# A nanobody against a bacterial cold-shock domain

The binder covers a face of a bacterial CSD domain-containing protein where β-strands expose aromatic side chains, bordered by loops rich in lysine. Every structure and outcome here comes from computation: binding is judged from modelled complexes, with nothing measured.

Target sequence: MPTGRVKWFDPKKGYGFIIGEQGQDVFVHYSSIEGEGFRALKDGEVVSYDLVKGEKGDQARNVRRQPPGPQDSTAGSGDAGAGLSSPSS

Starting nanobody: QVQLQESGGGLVQPGGSLRLSCAASGSISSTYDRGWYRQPPGKQREWVATILSSGSAYYADSVKGRFAISRDNAKNTVYLQMNDLKPEDTAVYYCNAPNRSSQSWGQGTQVTVSS

Predicted structure:
């Protein structure tokens, strides 16, 4: 599950860019942000998303703020299965 | 006064193609980003595609690979090429210059895909 940092998001226009894991710009439209209400992102915010490659640029789907829980979202966790997961690893 | 004029809609069979046009006049210029939205019968308006002033183009998942947005800056016009049309593409199609809180909407153009 890719994660990235919001490069900028313009809430008036309803879109912006995420800096992807390889340093690439990834477009995010507000309709791809999960949640209710006025969907927008803050510059510098960490998010998780699905990467969609395109002919004219990469795009994010199912964009969510990085979950705050102890759950490890990286493949390296190997989760000990016993609640020792580090949220930052 | 800003005016957006959609055209190119019509009745088409499944698998068919249409090209929509969105001509802008007034203060909307070729330097603005443009977008297409649609409102299916009985549903809320949904995003279809956005083209940035740089020419980069982005699409909703439901239309990716079938629709192509393009622009002709000399004519201040944006196009939506719709291929492999399906009944679920039936909607009124709107164009705008993106501004969530006070978007400029055109009158819309009806696209009907039926067998």
């Amino acid at each position: 599950m890719p994660t990235g940092r919001v490069k900028w998001f313009d809430p008036k226009k309803g879109y912006g860019f995420i800096i992807g894991e390889q340093g690439q710009d990834v477009f995010v439209h507000y309709s791809s942000i999960e949640g209710e209400g006025f969907r927008a992102l803050k510059d510098g915010e960490v998010v998780s998303y699905d990467l969609v490659k395109g002919e004219k640029g990469d795009q994010a789907r199912n964009v969510r703020r990085q979950p705050p829980g102890p759950q490890d979202s990286t493949a390296g966790s190997g989760d000990a299965g016993a609640g020792l997961s580090s949220p930052s690893s | 006064q800003v005016q957006l004029q959609e055209s190119g809609g019509g009745l088409v069979q499944p698998g068919g193609s249409l090209r929509l046009s969105c001509a802008a006049s007034g203060s909307i210029s070729s330097t603005y980003d443009r977008g297409w939205y649609r409102q299916p019968p009985g549903k809320q308006r949904e995003w279809v595609a956005t083209i940035l002033s740089s020419g980069s183009a982005y699409y909703a998942d439901s239309v990716k690979g079938r629709f192509a947005i393009s622009r002709d800056n000399a004519k201040n016009t944006v196009y939506l090429q719709m291929n492999d049309l399906k009944p679920e593409d039936t909607a009124v199609y709107y164009c705008n210059a993106p501004n969530r809180s006070s978007q400029s909407w055109g009158q819309g153009t009806q696209v009907t895909v039926s067998s």

Numbering runs sequentially along each chain rather than following an antibody scheme. Residues are the binder's unless marked as the target's. Each candidate is made from, and compared with, the best design so far, called the template.

## 1. G55S + Y58W

In CDR2, Gly55 grazes target Lys56, while Tyr58 rests against target Phe27, Gly57 and Gln59. What happens when both grow?

Prediction: The candidate underperforms in silico and is not carried forward. No reliable pose emerges. Tryptophan may be too broad for the space tyrosine fills, though the two replacements are not separated here.

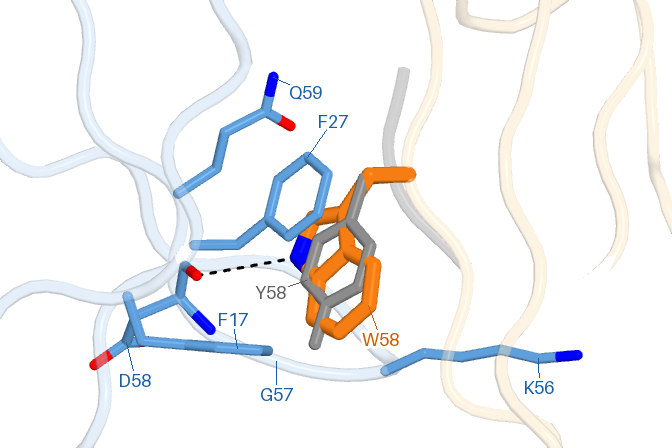
Y58W near target Phe27, Gly57 and Gln59, with the old side chain gray, the new one orange and target residues blue. Each close-up shows one of several predicted models, with close polar atoms joined by dashes; the text follows the consensus of the predictions, so the two can differ.

## 2. L52Q + R100D

Leu52 in CDR2 leans on target Phe17, and Arg100 in CDR3 has no consistent partner. How do an amide and a charge reversal fare?

Prediction: Computed binding goes down, so the template stays. The binder's placement is uncertain. Glutamine's long, polar side chain may suit the aromatic surface poorly, but Asp100 could also be responsible.

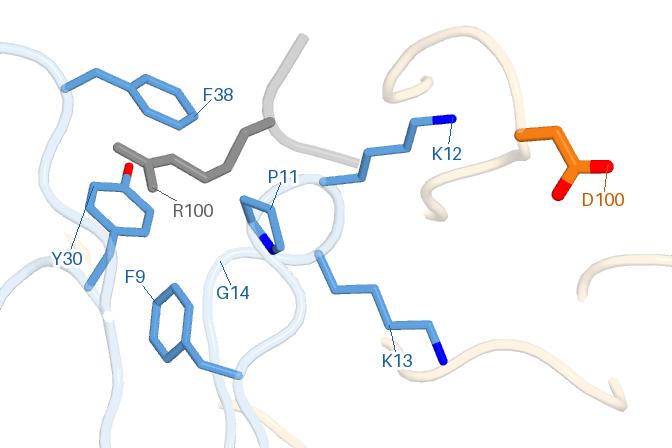
R100D, overlaid on the template's pose, near target Lys12, Tyr30 and Phe38.

## 3. Y59T + R100F

Tyr59 in CDR2 makes backbone hydrogen bonds with target Gln59 and Arg61, while Arg100 lacks a lasting contact. What if one loses a ring and the other gains one?

Prediction: Binding is predicted to weaken greatly, and the pair is dropped. There is no dependable pose to inspect. Threonine offers the same backbone groups, so any effect at 59 is probably indirect, perhaps through local shape.

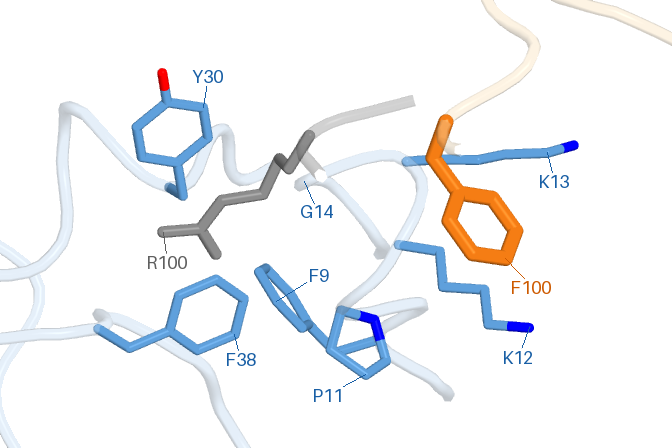
R100F, overlaid on the template's pose, near target Lys12, Tyr30 and Phe38.

## 4. A57T + P98G

Ala57 in CDR2 touches target Lys56, and Pro98 in CDR3 lies against target Tyr15. What follows from branching the first and removing the second's ring?

Prediction: These replacements are expected to hurt, and neither is kept. The complex is poorly defined. Threonine might crowd the target's loop, or glycine might loosen CDR3 while giving up proline's nonpolar surface.

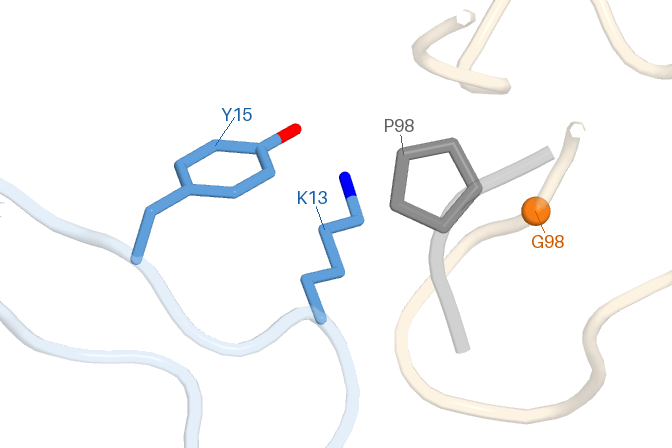
P98G, overlaid on the template's pose, near target Lys13 and Tyr15.

## 5. T50Y + Y59H

Thr50 in CDR2 sits against target Tyr15, and Tyr59 bonds through its backbone to target Gln59 and Arg61. How do new rings at both positions fare?

Prediction: Predicted binding is far weaker, leaving the template unchanged. No trustworthy arrangement is found. Tyrosine may not fit where threonine already meets the target, and histidine may be a poor substitute at 59.

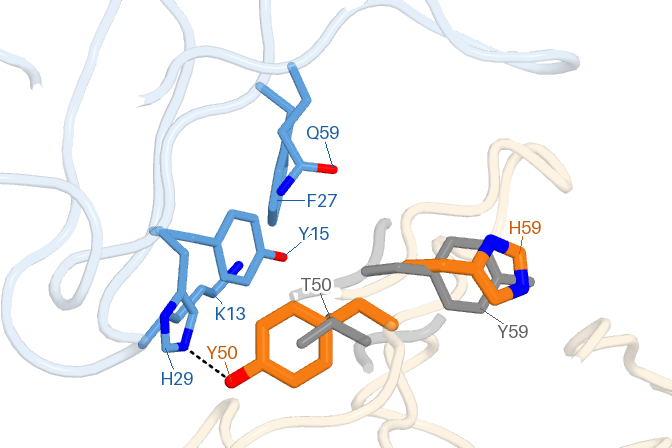
T50Y + Y59H near target Tyr15, Phe27, His29 and Gln59.

## 6. D33Y + S56E

Asp33 in CDR1 touches and hydrogen-bonds to target Tyr15, while Ser56 in CDR2 only brushes target Lys56. What does an aromatic at 33 do alongside an acid at 56?

Prediction: The candidate underperforms badly in silico and is set aside. Its pose is unresolved. Losing aspartate's short hydrogen-bond acceptor is a plausible cost, and a possible attraction between Glu56 and the lysine does not rescue the pair.

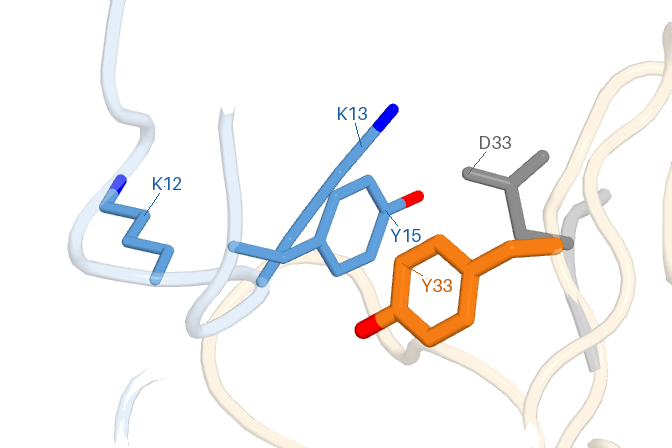
D33Y, overlaid on the template's pose, near target Lys12, Lys13 and Tyr15.

## 7. S54G + S56G

Ser54 has no regular target partner, and Ser56 skims target Lys56. What happens when both CDR2 serines lose their side chains?

Prediction: Computed binding goes up, and this candidate becomes the template. Gly54 makes no lasting contact and Gly56 still skims the lysine, but Gln103 in CDR3 gains a hydrogen bond to the backbone of target Lys12. Glycine may let the CDR2 turn relax and the binder settle, since the local contacts do not explain the gain.

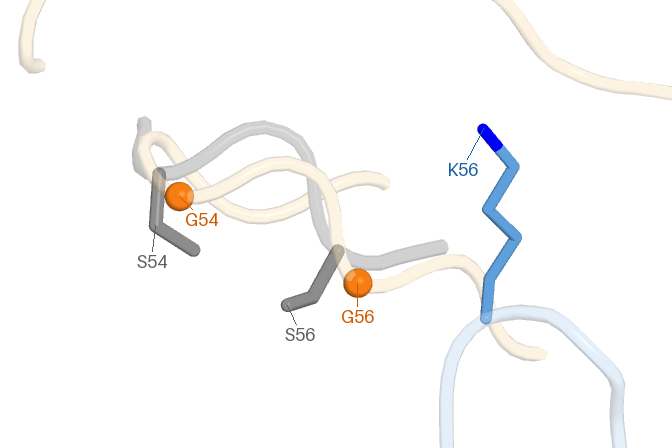
S54G + S56G near target Lys56.

## 8. G55Y + Y59V

Gly55 makes glancing contact with target Lys56, and Tyr59 has a backbone hydrogen bond to target Gln59. How does the loop respond to tyrosine at 55 and valine at 59?

Prediction: The pair is expected to hurt severely and is discarded. The binder cannot be placed with confidence. A large ring may strain the turn, and this is another steep decline with Tyr59 replaced.

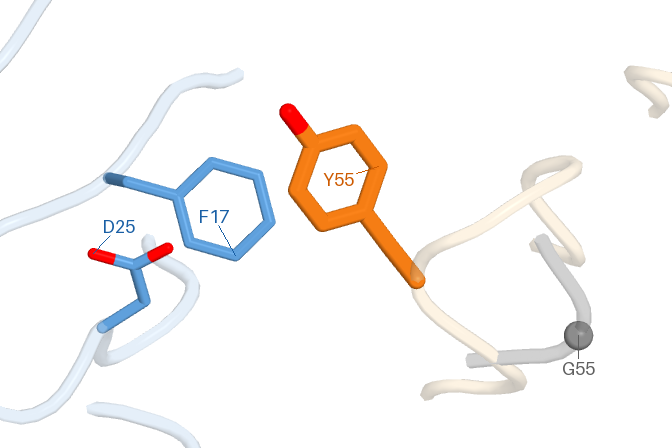
G55Y, overlaid on the template's pose, near target Phe17 and Asp25.

## 9. A57D + Y58M

Ala57 touches target Lys56, their backbones joined by a hydrogen bond. Tyr58 nestles against target Phe27, Gly57, Asp58 and Gln59. What do an acid and a flexible nonpolar chain do here?

Prediction: Computed binding drops sharply, so the template stands. No clear pose results. Aspartate may disturb the close backbone pairing, and methionine lacks the flat face that tyrosine presents to the target.

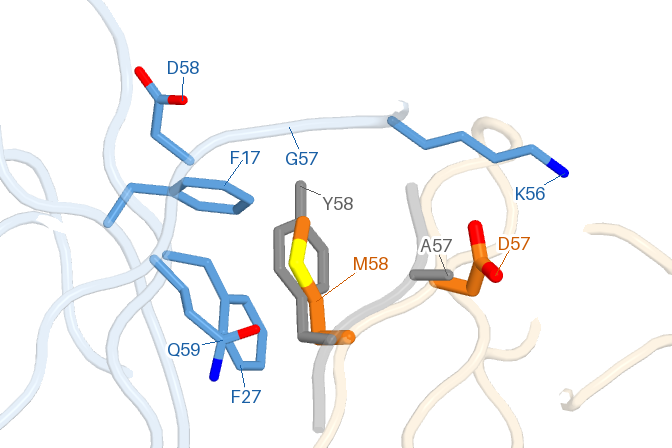
A57D + Y58M near target Phe27, Lys56, Gly57 and Gln59.

## 10. T50F + P98L

Thr50 contacts target Tyr15 and Phe27, and Pro98 now rests on target Lys13. What comes of adding nonpolar bulk at both?

Prediction: Predicted binding is much weaker, and neither replacement is retained. The docking is unreliable. As with tyrosine at 50, a ring may hold the surfaces apart, although leucine's share is unknown.

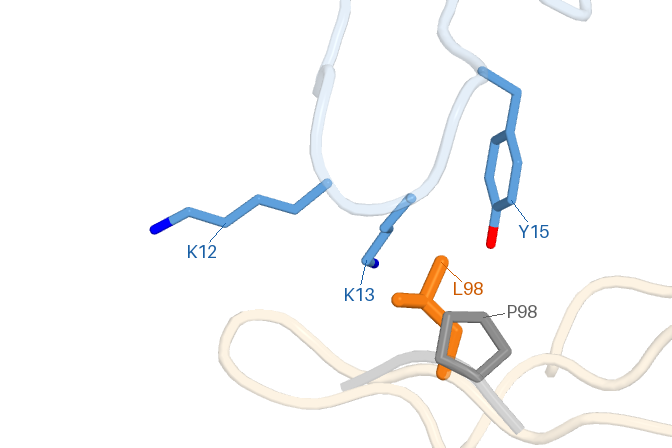
P98L, overlaid on the template's pose, near target Lys12, Lys13 and Tyr15.

## 11. P98I + Q103D

In CDR3, Pro98 meets target Lys13, while Gln103 hydrogen-bonds to the backbone of target Lys12 and Lys13. How do isoleucine and aspartate compare?

Prediction: Computed binding is about level, and the template is kept. Ile98 preserves the contact with target Lys13, Asp103 finds no stable partner, and Thr50 loses touch with target Phe27. Isoleucine's branched side chain may mimic proline's compact surface, and the Gln103 bonds appear dispensable.

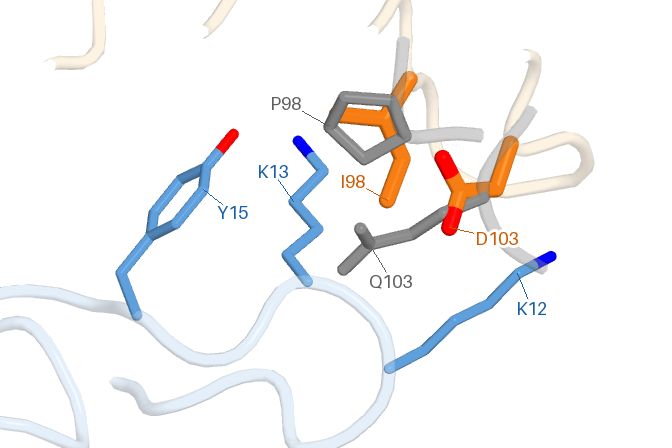
P98I + Q103D near target Lys12, Lys13 and Tyr15.

## 12. G56S + Q103E

Gly56 lightly touches target Lys56, and Gln103 bonds to the target's backbone at Lys12 and Lys13. What if serine returns and the amide becomes an acid?

Prediction: The candidate roughly matches the template in silico and is not adopted. Ser56 keeps the light touch, while Glu103 has no lasting contact. Arg100 gains a backbone hydrogen bond with target Lys12 and reaches target Gly14 and Tyr30. However, Asp33 no longer presses against target Tyr15, Thr50 leaves target Phe27, and framework Tyr37 loses its hydrogen bond to target His29. These shifts may cancel out.

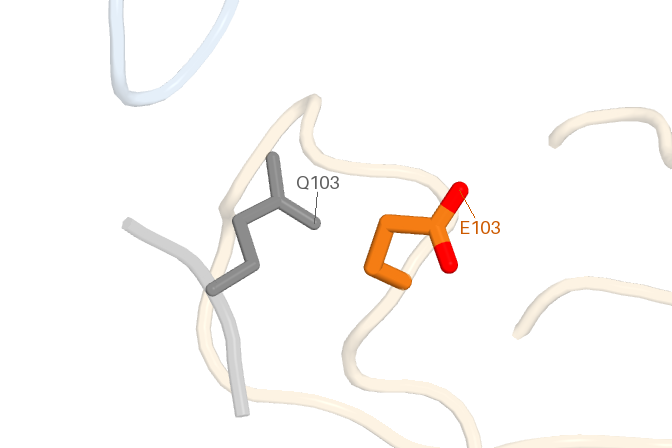
Q103E, with the template overlaid on the new pose and no target residue close enough to draw.

## 13. Y59N + P98Y

Tyr59 holds target Gln59 by a backbone hydrogen bond, and Pro98 lies on target Lys13. What is the effect of asparagine at 59 with tyrosine at 98?

Prediction: These replacements are predicted to weaken binding substantially and go no further. The pose is indeterminate. Asparagine may fail to support the backbone as tyrosine does, or an aromatic ring may crowd position 98.

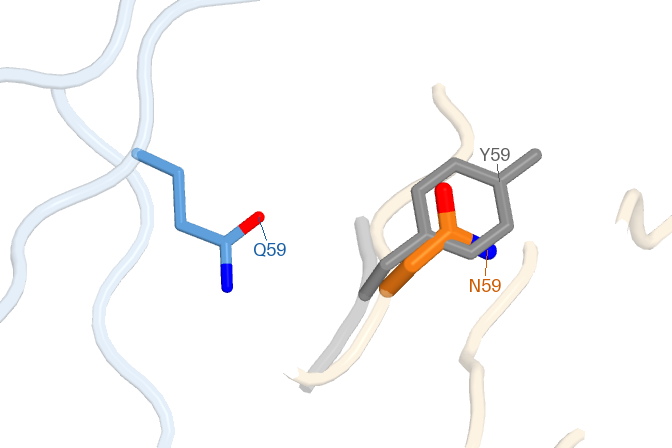
Y59N near target Gln59.

## 14. R34M + S101N

Arg34 in CDR1 has no consistent target contact, and Ser101 in CDR3 just grazes target Lys12. How do methionine and asparagine fare in their places?

Prediction: The candidate outperforms the template in silico and succeeds it. Neither new residue has a lasting target contact, but the pose shifts. Tyr58 gains target Phe17, while Arg100 forms a backbone hydrogen bond with target Lys12 and leans on target Tyr30. Tyr37 lets go of target His29, Thr50 of target Phe27, and Gln103 of target Lys12. The benefit looks indirect: methionine may fit the nanobody's interior better, or asparagine may reshape CDR3.

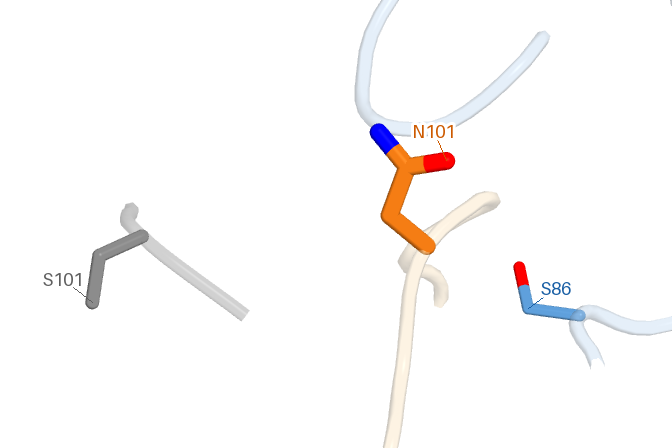
S101N near target Ser86, with the previous template overlaid on the new pose.

## 15. P98F + N101S

Pro98 touches target Lys13 and Tyr15, while Asn101 has no regular partner. What happens with phenylalanine at 98 and serine restored at 101?

Prediction: Computed binding goes down steeply, and the template is unchanged. No credible pose appears. Earlier templates carried Ser101, so crowding by phenylalanine is the likelier cause, though the reversal may contribute.

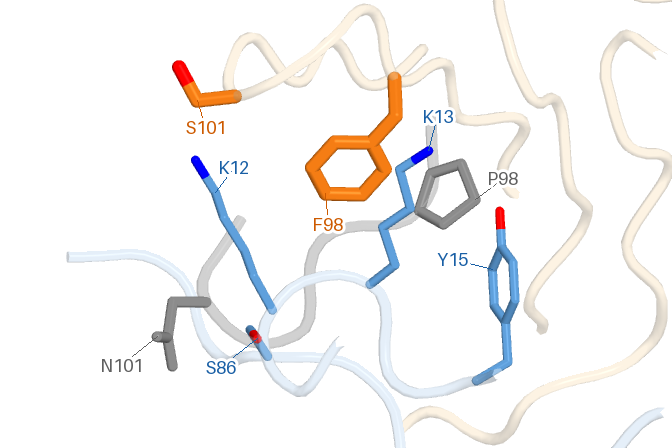
P98F + N101S, overlaid on the template's pose, near target Lys12, Lys13, Tyr15 and Ser86.

## 16. L52T + G55S

Leu52 lies against target Tyr15 and Phe17, and Gly55 brushes target Lys56. What do small hydroxyl-bearing residues do at both sites?

Prediction: Predicted binding is stronger, making this the new template. Thr52 keeps target Tyr15 but gives up target Phe17, and Ser55 still only brushes the lysine. The contacts do not explain the gain, though a shorter residue at 52 may ease the fit. Ser55 also appeared in candidate 1, which casts more suspicion on Trp58 there, albeit in a different template.

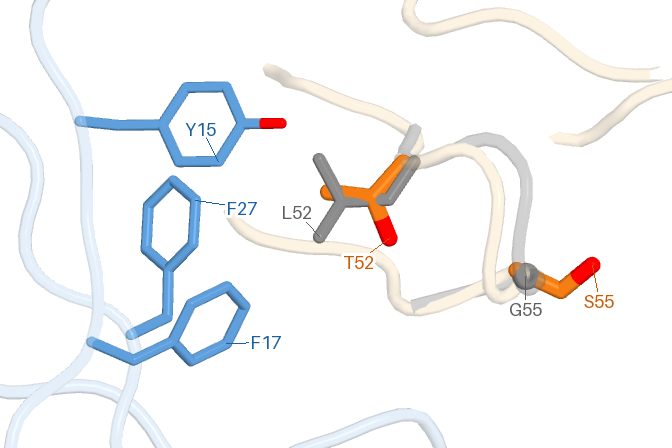
L52T + G55S near target Tyr15, Phe17 and Phe27.

## 17. T50S + Y59F

Thr50 touches target Phe27, and Tyr59 keeps its backbone bond to target Gln59. What does removing a methyl from one and a hydroxyl from the other do?

Prediction: The pair is expected to hurt greatly, so it is left behind. The modelled placement is unreliable. Threonine's methyl may supply a needed fit against the aromatic face, or tyrosine's hydroxyl may help organize the binder itself.

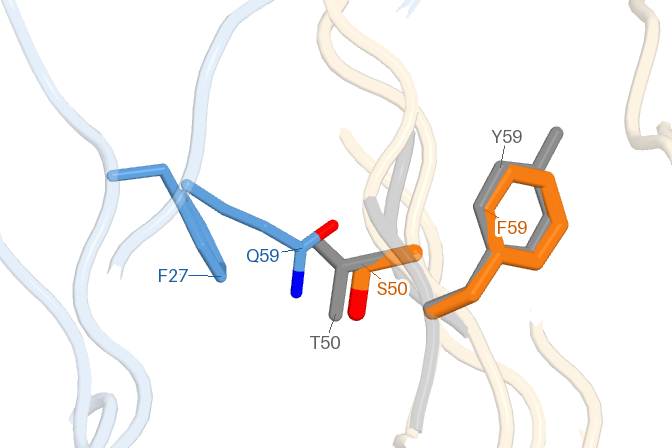
T50S + Y59F, overlaid on the template's pose, near target Phe27 and Gln59.

## 18. D33E + A57L

Asp33 forms a salt bridge with target Lys13 and a hydrogen bond with target Tyr15. Ala57 rests on target Lys56 and pairs with its backbone. What if both side chains lengthen?

Prediction: In silico, the candidate underperforms by a wide margin and is not kept. No convincing pose is found. Glutamate retains the charge but may overshoot its partners, and leucine may obstruct the backbone pairing.

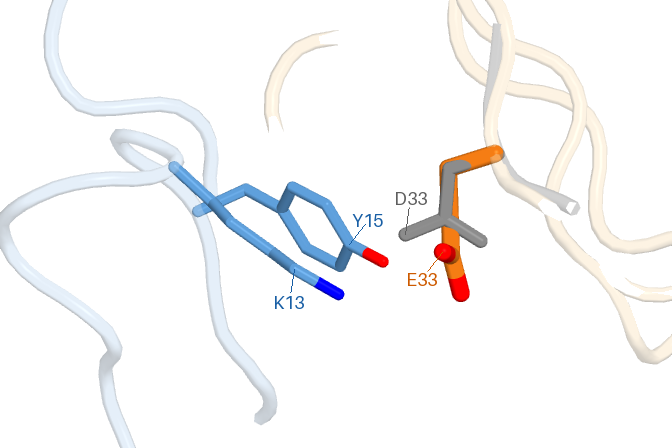
D33E, overlaid on the template's pose, near target Lys13 and Tyr15.

## The resulting design

Candidate 16 is the best overall, carrying R34M + L52T + S54G + G55S + S56G + S101N. Its predicted binding is far stronger than the starting nanobody's, and its interface is modelled with confidence.

Final sequence: QVQLQESGGGLVQPGGSLRLSCAASGSISSTYDMGWYRQPPGKQREWVATITSGSGAYYADSVKGRFAISRDNAKNTVYLQMNDLKPEDTAVYYCNAPNRNSQSWGQGTQVTVSS

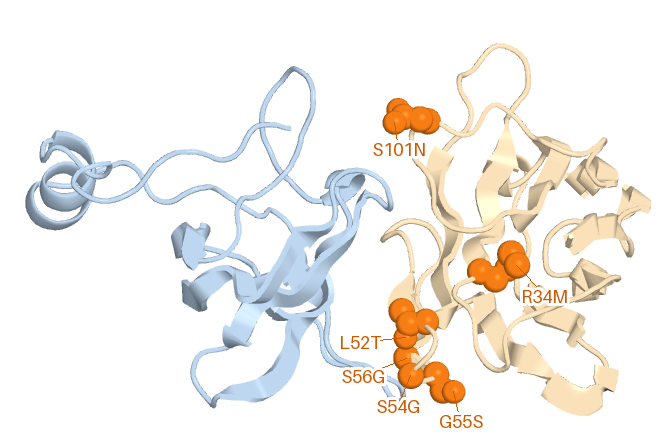
The final complex, with the target pale blue, the binder pale orange and side chains that differ from the start as orange spheres.

## What does this target want from a binder?

The predictions favor a close fit over the target's aromatic face. Framework Trp47 covers target Phe27 and His29, and Tyr58 spans target Phe17, Phe27, Gly57 and Gln59. Compact threonines at 50 and 52 meet target Phe27 and Tyr15, respectively.

On one side, they favor a short acid at 33 for target Lys13 and Tyr15, with proline at 98, where isoleucine also seems tolerated. Asn99 touches target Lys12. Arg100 lies against target Gly14, Tyr30 and Phe38 and hydrogen-bonds to the backbone of target Lys12 and Arg39.

On the other side, they favor alanine at 57 and tyrosine at 59, whose backbones bond to target Lys56 and Gln59. Framework Asp61 forms a salt bridge with target Arg61, and Lys64 touches target Val52.

The predictions disfavor aromatic rings at 33, 50 and 98, larger residues at 57, and any tested substitute for Thr50, Tyr58 or Tyr59. Because replacements always come in pairs, each warning is an inference. The computed gains come from keeping those contact residues while using small residues at 52 and 54–56, together with methionine at 34 and asparagine at 101.